# Nanobody substitutions against a tRNA adenosine deaminase

The target is a tRNA adenosine deaminase from Actinomycetota.

Target sequence, possibly a single domain: MSYFAAAVARGSSGWTAAELDLAGAADIDEVADRLRDLDSEADVSLLFVESDDAYLAILRLDQGEDLRVFGSDSVFAEESRLGALLLGDIKAPALEIDDVTEPPAPVADDDEPPVTEPDIEPVGDPDLLADLGISAHQLLSLCAHEGLMPADVTAEVCQVIGCGDQVEELRE

Starting nanobody, numbered sequentially like the target: QVQLVESGGGLVQAGGSLRLSCAASGSIENFVRLGWYRQAPGKQRELVAAISSSGKIKYADSVKGRFTLSRDNAKNTVYLQMNSLKPEDTAVYYCNVNKGRSYWGQGTQVTVSS

A model of the two together, with the target as the first chain:
């Protein structure tokens, strides 16, 4: 199982970033504890977890509290211990689809799959980045985009939020 | 959406006991965190007791040994048994369930007189 877990925290001096070790966490509440402990004074803390070039999960704390969780695809929880850790206790689908997805396009012929139809079942709170400049519609569209890997989605989101350089330094 | 209704608050003398109940409109078997918070006048809301999905229970240091969190999944109800109450326990107590975001009850007042 391979994953990349980047935590970002916004303090008085702006955003800082660090990789977060998820090994040994018994549940997502422990993951949240680790995120909180990276910077106990941060007003916003985010964790981006990218798994297997297929799945993205985002965790958010406000002033170390009020955990909000988003997963790009509920399949992550079914196929992975990491996915079960992060998303397994979040059973509600993402908020209403008509805010974030277009109707399926008509297929050109019967053996061609719809190119614009989403293949994912997002879970949790897709609105968790809205006040930071990424609407639920934008987040869901990025996650549903066939040409974007989780790392591409993280990069797009972090660029808008303002922590993109810090996150990219972790990948070096 | 989960609706939560607290009950069991009231006025009690120091050293007394109360049992808070929180009735949930849906199942409380799946959650990130489930429990109780409180907010005293002029203070921030703080954790009192919560259980995580792995069954680990956390208590605020100020209530350890005096308060006990429990639940009845068949009744979709979570409880807080509060013993040896002190005036500093005076607060509005809120039931909370987190399922990827937090849902809160309206709160129940607990007042502990000296």
């Amino acid at each position: 199982m391979s994953y990349f877990a980047a935590a970002v925290a916004r303090g008085s001096s702006g955003w800082t970033a660090a990789e977060l070790d998820l090994a040994g966490a018994a549940d997502i509440d422990e993951v949240a504890d680790r995120l909180r402990d990276l910077d106990s004074e941060a007003d916003v803390s985010l964790l981006f977890v990218e798994s297997d070039d297929a799945y993205l999960a985002i965790l958010r704390l406000d002033q170390g509290e009020d955990l909000r969780v988003f997963g790009s695809d509920s399949v992550f929880a079914e196929e992975s211990r990491l996915g079960a850790l992060l998303l397994g206790d979040i059973k509600a689908p993402a908020l209403e689809i008509d805010d974030v997805t277009e109707p399926p396009a008509p297929v050109a012929d019967d053996d061609e799959p719809p190119v614009t139809e989403p293949d994912i079942e997002p879970v949790g709170d897709p609105d968790l980045l809205a006040d930071l400049g990424i609407s639920a519609h934008q987040l869901l569209s990025l996650c549903a985009h066939e040409g974007l890997m989780p790392a591409d989605v993280t990069a797009e989101v972090c660029q808008v939020i303002g922590c993109g350089d810090q996150v990219e330094e972790l990948r070096e | 959406q989960v609706q939560l209704v607290e009950s069991g608050g009231g006025l009690v003398q120091a050293g007394g006991s109360l049992r808070l109940s929180c009735a949930a409109s849906g199942s409380i078997e799946n959650f990130v965190r489930l429990g109780w918070y409180r907010q005293a006048p002029g203070k921030q809301r703080e954790l009192v007791a919560a259980i995580s999905s792995s069954g680990k229970i956390k208590y605020a240091d100020s209530v350890k040994g005096r308060f006990t969190l429990s639940r009845d999944n068949a009744k979709n109800t979570v409880y807080l048994q509060m013993n040896s109450l002190k005036p500093e326990d005076t607060a509005v107590y809120y039931c909370n369930v987190n399922k990827g975001r937090s849902y809160w009850g309206q709160g129940t007042q607990v007042t502990v007189s000296s």

All structures and binding changes here are computed predictions, not experimental observations.

## Mutant 1

The first parent is the starting nanobody. Its Arg33 forms a salt bridge with target Asp29, Ser54 hydrogen-bonds to target Asp27 and rests against Ala26, and Lys99 grazes target Ile90. What do Arg33→Asp, Ser54→Asn and Lys99→His do?

Prediction: They greatly impair binding, and no reliable pose emerges. Replacing a positive charge with a negative one beside target Asp29 probably turns attraction into repulsion.

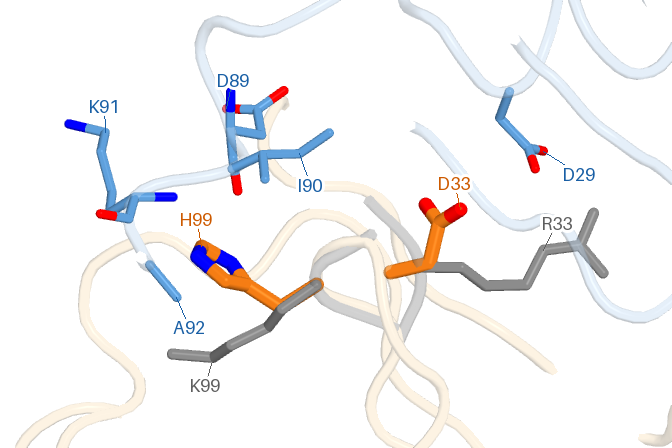
Arg33→Asp and Lys99→His overlaid on the parent's pose near target Asp29 and Ile90, with old side chains gray, new ones orange and target residues blue. Throughout, dashed lines are the polar contacts of just the one model drawn; the text follows the consensus of the predictions, so the two can differ.

## Mutant 2

In CDR2, Ser52 hydrogen-bonds to target Asp27 and packs against Asp29, while Lys58 pairs with target Asp29 and Asp33. How does the nanobody fare with Arg33→Tyr, Ser52→Asn and Lys58→His?

Prediction: Binding is severely impaired, and the placement is uncertain. Tyrosine and the mostly neutral histidine likely cannot replace the positive charges facing the target's acidic helix.

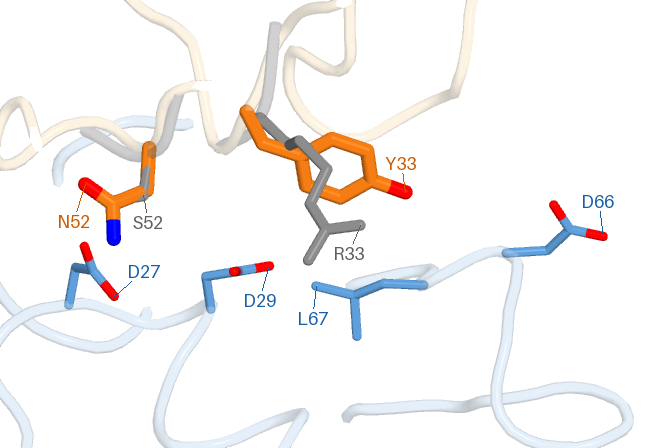
Arg33→Tyr and Ser52→Asn overlaid on the parent's pose near target Asp27 and Asp29.

## Mutant 3

Ser53 hydrogen-bonds to target Asp89. In CDR3, Arg101 brushes target Leu67 and Asp125, and Ser102 brushes Leu67. What follows from Ser53→Gly, Arg101→Gly and Ser102→Arg?

Prediction: The set strongly impairs binding and yields no trustworthy complex. Moving the arginine along CDR3 may misplace its charge, but the parent's contacts there are too slight to explain much.

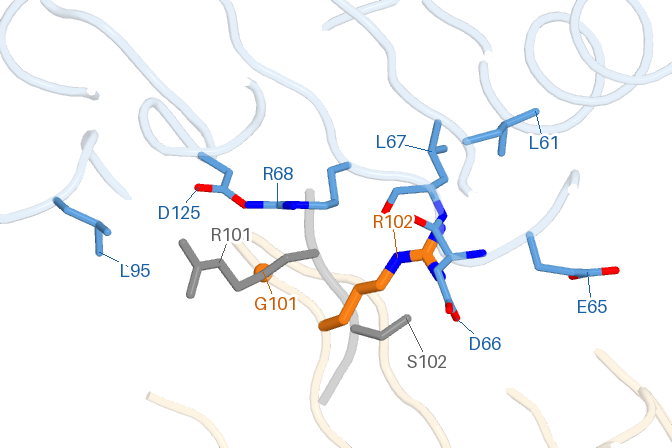
Arg101→Gly and Ser102→Arg overlaid on the parent's pose near target Leu67, Arg68 and Asp125.

## Mutant 4

Val32 in CDR1 packs against target Ile28, and Gly100 shares a backbone hydrogen bond with target Val69. What happens with Val32→Ile, Ser53→Pro and Gly100→Lys?

Prediction: Binding is heavily impaired, with no dependable pose. Glycine may be what lets CDR3 approach the target strand so closely, and proline could distort CDR2.

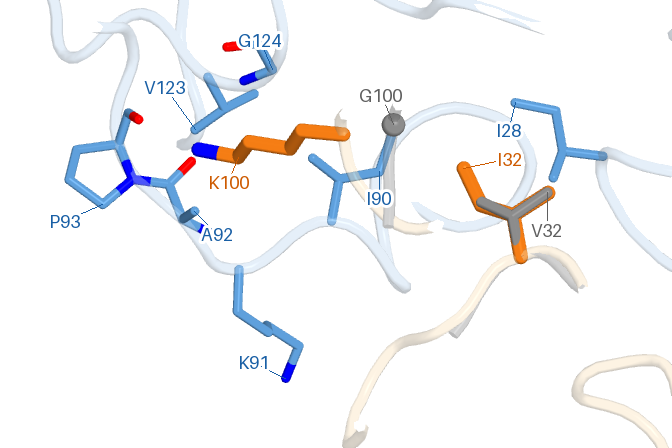
Val32→Ile and Gly100→Lys overlaid on the parent's pose near target Ile28, Ile90 and Pro93.

## Mutant 5

Asn30 in CDR1 leans on target Lys91, while Ser53 and Lys58 engage target aspartates. What is the effect of Asn30→Met, Ser53→Asn and Lys58→Ile?

Prediction: This mutant is expected to impair binding sharply, and its position is unresolved. One plausible cost is that isoleucine cannot form salt bridges with target Asp29 and Asp33.

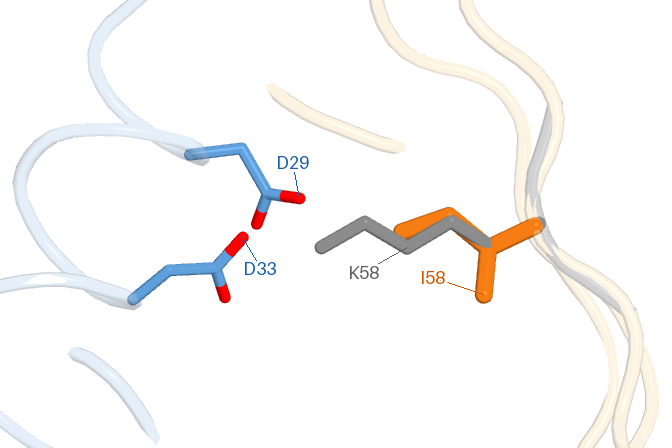
Lys58→Ile overlaid on the parent's pose near target Asp29 and Asp33.

## Mutant 6

Asn98 hydrogen-bonds to the backbone of target Leu67, Ser54 holds target Asp27, and Arg101 lies near target Asp125. What do Ser54→Met, Asn98→Leu and Arg101→Tyr bring?

Prediction: They substantially impair binding, leaving no credible pose. Methionine and leucine lack the hydrogen-bond donors of the side chains they replace, which may leave polar target groups unpartnered.

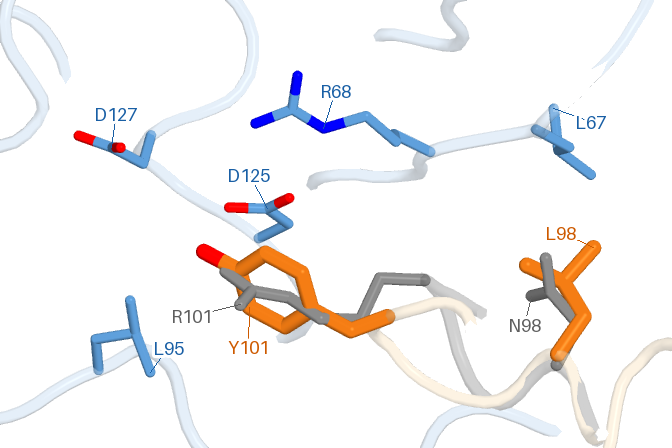
Asn98→Leu and Arg101→Tyr overlaid on the parent's pose near target Leu67, Arg68 and Asp125.

## Mutant 7

Asn30, Val32 and Lys99 meet target Lys91, Ile28 and, faintly, Ile90, respectively. How does binding respond to Asn30→Arg, Val32→Tyr and Lys99→Gln?

Prediction: It is greatly impaired. Arg30 forms a salt bridge with target Asp89 and hydrogen-bonds to the Gly88 backbone, while Gln99 rests on target Lys91. Tyr32 packs against target Ile28, Val69, Asp89 and Ile90 and bonds to the Leu86 backbone.

However, Ser53 loses its bond to target Asp89, and Ser54 leaves target Ala26. The bulky ring may pry CDR2 away, so added contacts need not mean a better fit.

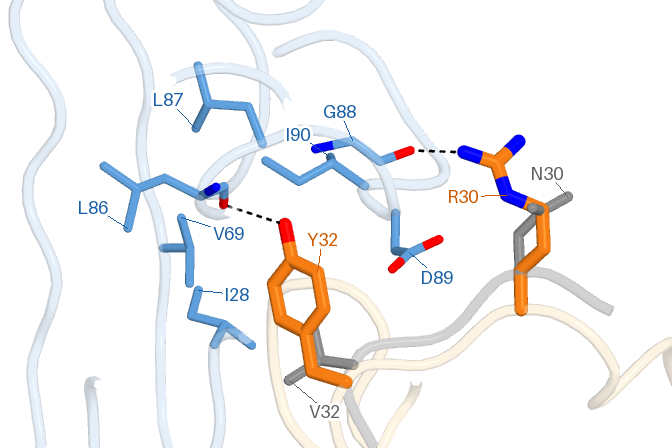
Val32→Tyr and Asn30→Arg near target Ile28, Val69, Leu86, Gly88 and Asp89.

## Mutant 8

Phe31 only skims target Asp89, whereas Ser52 and Ser54 both hydrogen-bond to target Asp27. What comes of Phe31→Lys, Ser52→Arg and Ser54→His?

Prediction: The combination badly impairs binding, and no convincing complex forms. Positive charge might seem suited to this acidic surface, but the larger side chains probably cannot fit where the serines sit.

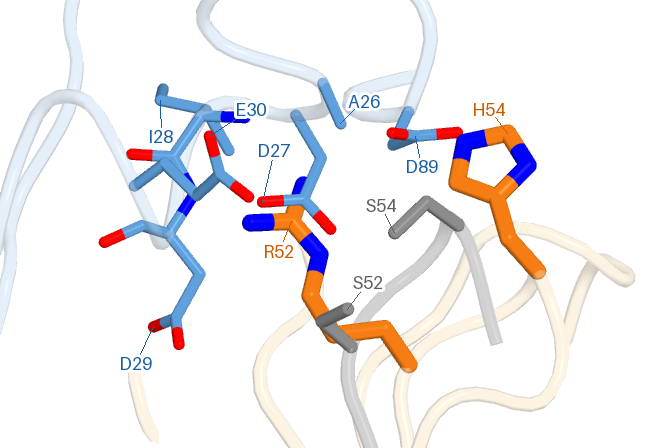
Ser52→Arg and Ser54→His overlaid on the parent's pose near target Ala26, Asp27 and Asp29.

## Mutant 9

The same serines flank target Asp27, and Gly100 lies against target Val69. What results from Ser52→Asn, Ser54→Leu and Gly100→Asn?

Prediction: A large impairment of binding results, with the pose left in doubt. Both hydroxyls serving target Asp27 disappear, and asparagine may crowd the backbone contact at position 100.

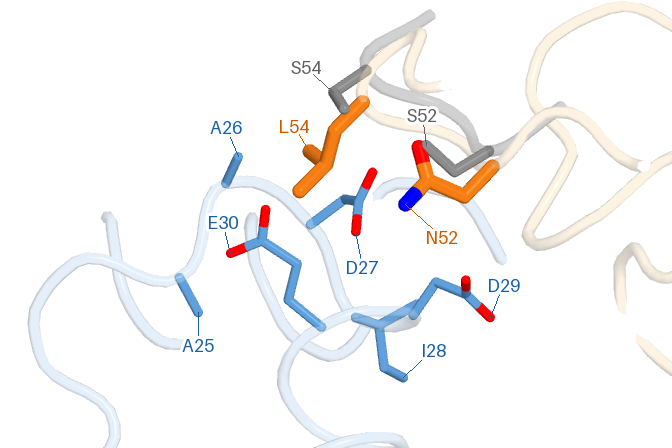
Ser52→Asn and Ser54→Leu overlaid on the parent's pose near target Ala26, Asp27 and Asp29.

## Mutant 10

Phe31 is marginal to the interface, while Ser52 and Gly100 bond to target Asp27 and Val69, respectively. What about Phe31→Tyr, Ser52→Ile and Gly100→Trp?

Prediction: These substitutions severely impair binding and give no settled pose. Isoleucine offers target Asp27 no hydroxyl, and tryptophan is probably too large for the glycine's place.

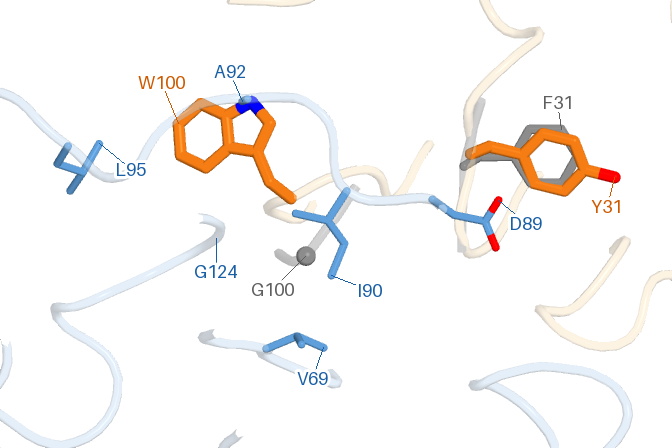
Gly100→Trp and Phe31→Tyr overlaid on the parent's pose near target Val69, Asp89 and Ile90.

## Mutant 11

Phe31 sits near target Asp89, Val32 against target Ile28, and Ser52 against target Asp27 and Asp29. How do Phe31→Leu, Val32→Pro and Ser52→Tyr perform?

Prediction: Binding is strongly impaired, and the docking is unreliable. Proline may reshape CDR1, while tyrosine carries its hydroxyl much farther out than serine does.

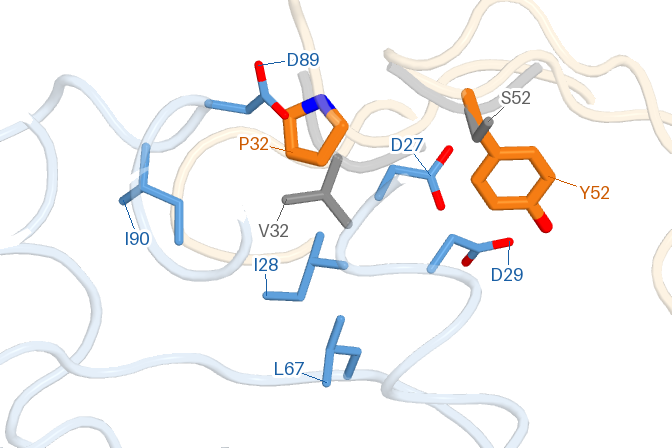
Val32→Pro and Ser52→Tyr overlaid on the parent's pose near target Asp27, Ile28 and Asp29.

## Mutant 12

Asn30 touches target Lys91, Val32 touches target Ile28, and Lys99 hardly reaches target Ile90. What do Asn30→Arg, Val32→Ile and Lys99→Ile do?

Prediction: They improve binding, and this mutant becomes the parent. Arg30 packs against target Asp89, and Ile32 keeps the contact with target Ile28. Ile99 packs against target Lys91 and makes a backbone hydrogen bond with it.

Isoleucine at 99 may favor an extended backbone while removing a positive charge near target Lys91. No single substitution can take the credit, since Arg30 and Ile32 also appeared in mutants 7 and 4, respectively.

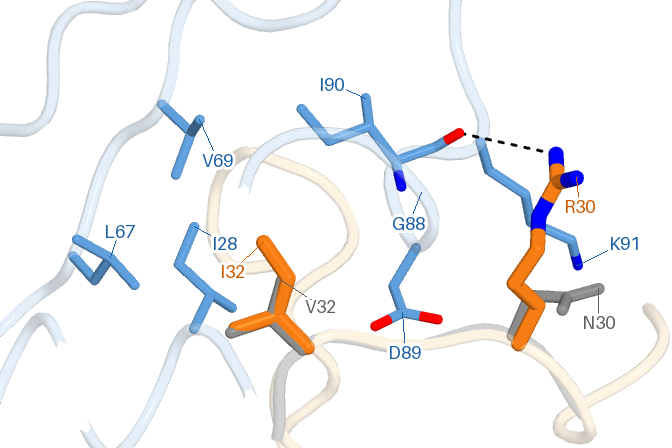
Val32→Ile and Asn30→Arg near target Ile28, Asp89 and Lys91.

## Mutant 13

The nanobody's Ser27 grazes target Lys91, Ser52 bonds to target Asp27, and Ser53 both bonds to and packs against target Asp89. What changes with Ser27→Thr, Ser52→Thr and Ser53→Gly?

Prediction: Binding improves, so all three pass into the new parent. Thr27 remains peripheral, and Thr52 preserves the bond to target Asp27 and the packing on Asp29. Gly53 only skims target Asp27 and Asp89, while Ile32 now also reaches target Leu67.

Threonine keeps a short reach to its hydroxyl, and glycine may let the loops settle. The bond from position 53 appears dispensable, so its loss alone probably does not explain mutant 3.

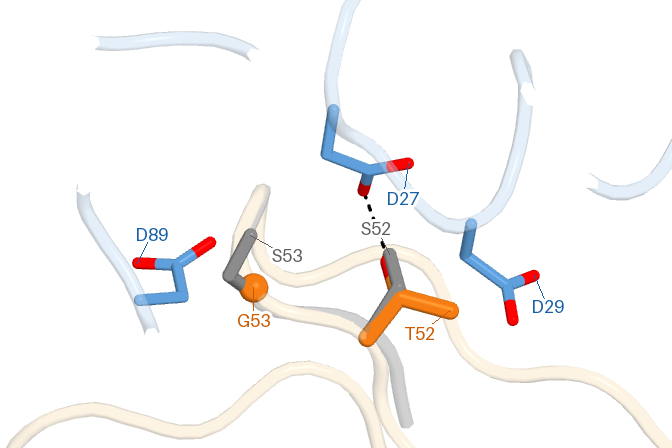
Ser52→Thr and Ser53→Gly near target Asp27, Asp29 and Asp89.

## Mutant 14

Arg33 pairs with target Asp29 but lies near the like-charged target Arg36. Ser54 holds target Ala26 and Asp27, and Lys58 bridges target Asp29 and Asp33. What follows from Arg33→Lys, Ser54→Arg and Lys58→Glu?

Prediction: Binding is expected to be greatly impaired. Lys33 keeps its salt bridge, but Glu58 puts negative charge beside target Asp29, and Arg54 scarcely meets target Ala26 and Asp27. Thr52 loses its contacts too. Repulsion and bulk probably dislodge CDR2, outweighing a new backbone bond between Phe31 and target Asp89.

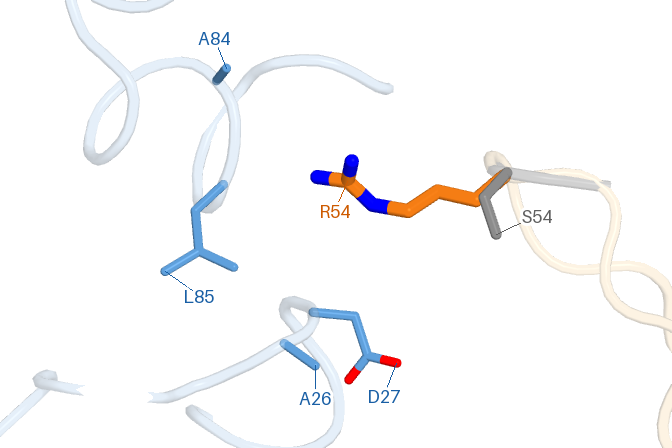
Ser54→Arg near target Ala26 and Asp27, with the parent overlaid on the new pose.

## Mutant 15

In the parent, Arg30 bonds to the backbone of target Gly88, Ile32 packs against target Ile28 and Leu67, and Thr52 engages target Asp27 and Asp29. What happens with Arg30→Asn, Ile32→Leu and Thr52→Ser?

Prediction: The set sharply impairs binding, and the pose shifts. Asn30 returns to target Lys91, and Leu32 lies on target Val69 and Ile90. Ser52 makes no stable contact, and Ser54 releases target Ala26 and Asp27. Because the starting design accommodates Asn30 and Ser52, leucine's different branching is a suspect, though an unproven one.

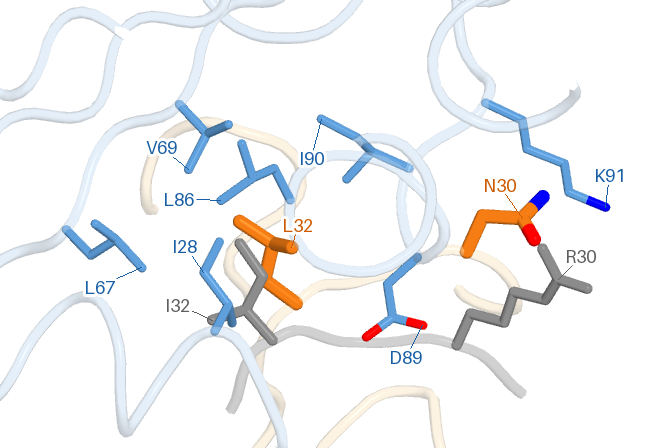
Ile32→Leu and Arg30→Asn near target Ile28, Val69, Ile90 and Lys91.

## Mutant 16

Phe31 brushes target Asp89, Ile32 contacts target Ile28 and Leu67, and Gly100 bonds to target Val69. How do Phe31→His, Ile32→Val and Gly100→Ser fare?

Prediction: They heavily impair binding, with no reliable placement. Valine was accommodated earlier, so perhaps even serine is too large at 100, or Phe31 helps shape CDR1.

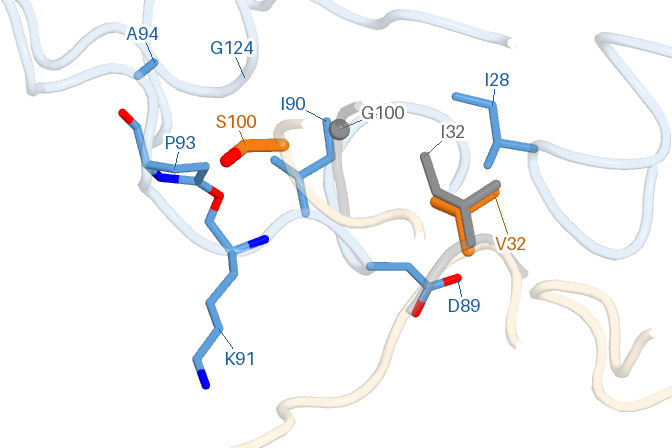
Ile32→Val and Gly100→Ser overlaid on the parent's pose near target Ile28, Ile90 and Pro93.

## Mutant 17

Phe31 borders target Asp89, Ser54 bonds to target Asp27, and Ile99 lies along target Lys91. What is the effect of Phe31→Ser, Ser54→Tyr and Ile99→Trp?

Prediction: Binding is severely impaired, and the complex is uncertain. Large rings may crowd two places where the nanobody's backbone comes close to the target.

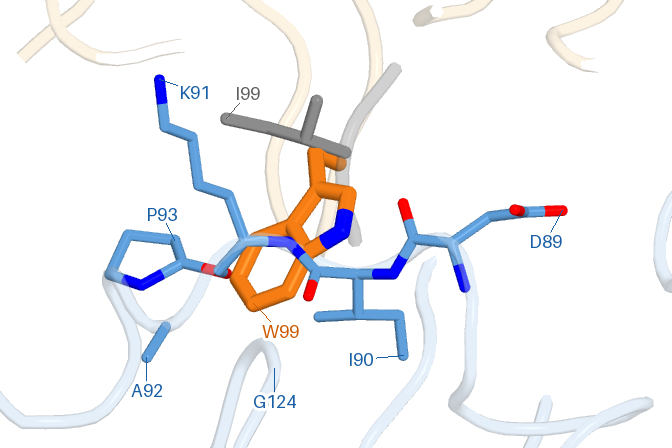
Ile99→Trp overlaid on the parent's pose near target Ile90, Lys91 and Pro93.

## Mutant 18

Arg33 pairs with target Asp29, while Ile99 and Gly100 make backbone bonds to target Lys91 and Val69, respectively. What do Arg33→Tyr, Ile99→Val and Gly100→Lys bring?

Prediction: They greatly impair binding and leave no credible pose. The lost charge at 33 and added bulk at 100 seem likelier causes than the modest trim at 99.

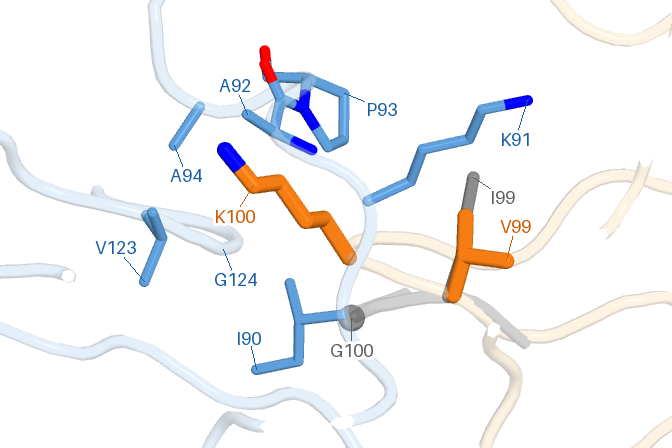
Gly100→Lys and Ile99→Val overlaid on the parent's pose near target Ile90, Lys91 and Pro93.

## The best design

Mutant 13 is the best overall, carrying Ser27→Thr, Asn30→Arg, Val32→Ile, Ser52→Thr, Ser53→Gly and Lys99→Ile. It is predicted to improve binding greatly over the starting nanobody, with a confidently modelled interface.

Final sequence: QVQLVESGGGLVQAGGSLRLSCAASGTIERFIRLGWYRQAPGKQRELVAAITGSGKIKYADSVKGRFTLSRDNAKNTVYLQMNSLKPEDTAVYYCNVNIGRSYWGQGTQVTVSS

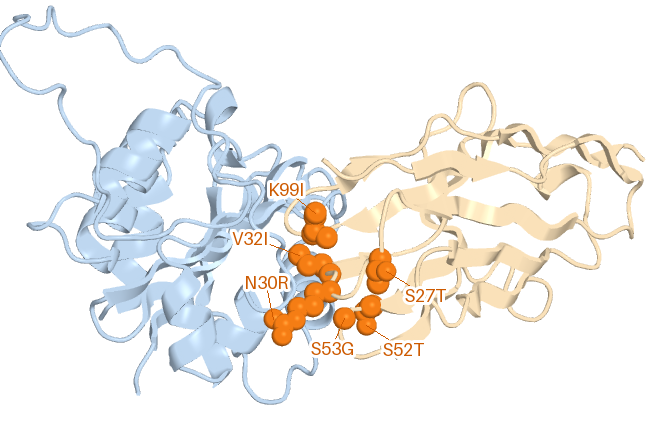
The whole final complex, with the target pale blue, the nanobody pale orange and side chains that differ from the start as orange spheres.

## What this target wants

Every mutant combines substitutions, so preferences at single positions are inferences. The predictions favor positive side chains at nanobody positions 33 and 58, facing target Asp29 and Asp33, and short hydroxyl-bearing residues, Thr52 and Ser54, at target Asp27. Neighboring position 53 can be glycine.

In CDR1, they favor Ile32 against target Ile28 and Leu67, with Arg30 reaching the target's Gly88 backbone. In CDR3, Asn98, Ile99 and Gly100 bond to the backbones of target Leu67, Lys91 and Val69, respectively. Arg101 forms a salt bridge with target Asp125 despite lying near target Arg68.

The predictions disfavor neutral or acidic residues at 33 and 58, bulk at 52 and 54, and any of the side chains tried at 100. Tyrosine, leucine or proline at 32, and replacements for Phe31, also warrant caution, since they appear only in mutants predicted to bind far more weakly.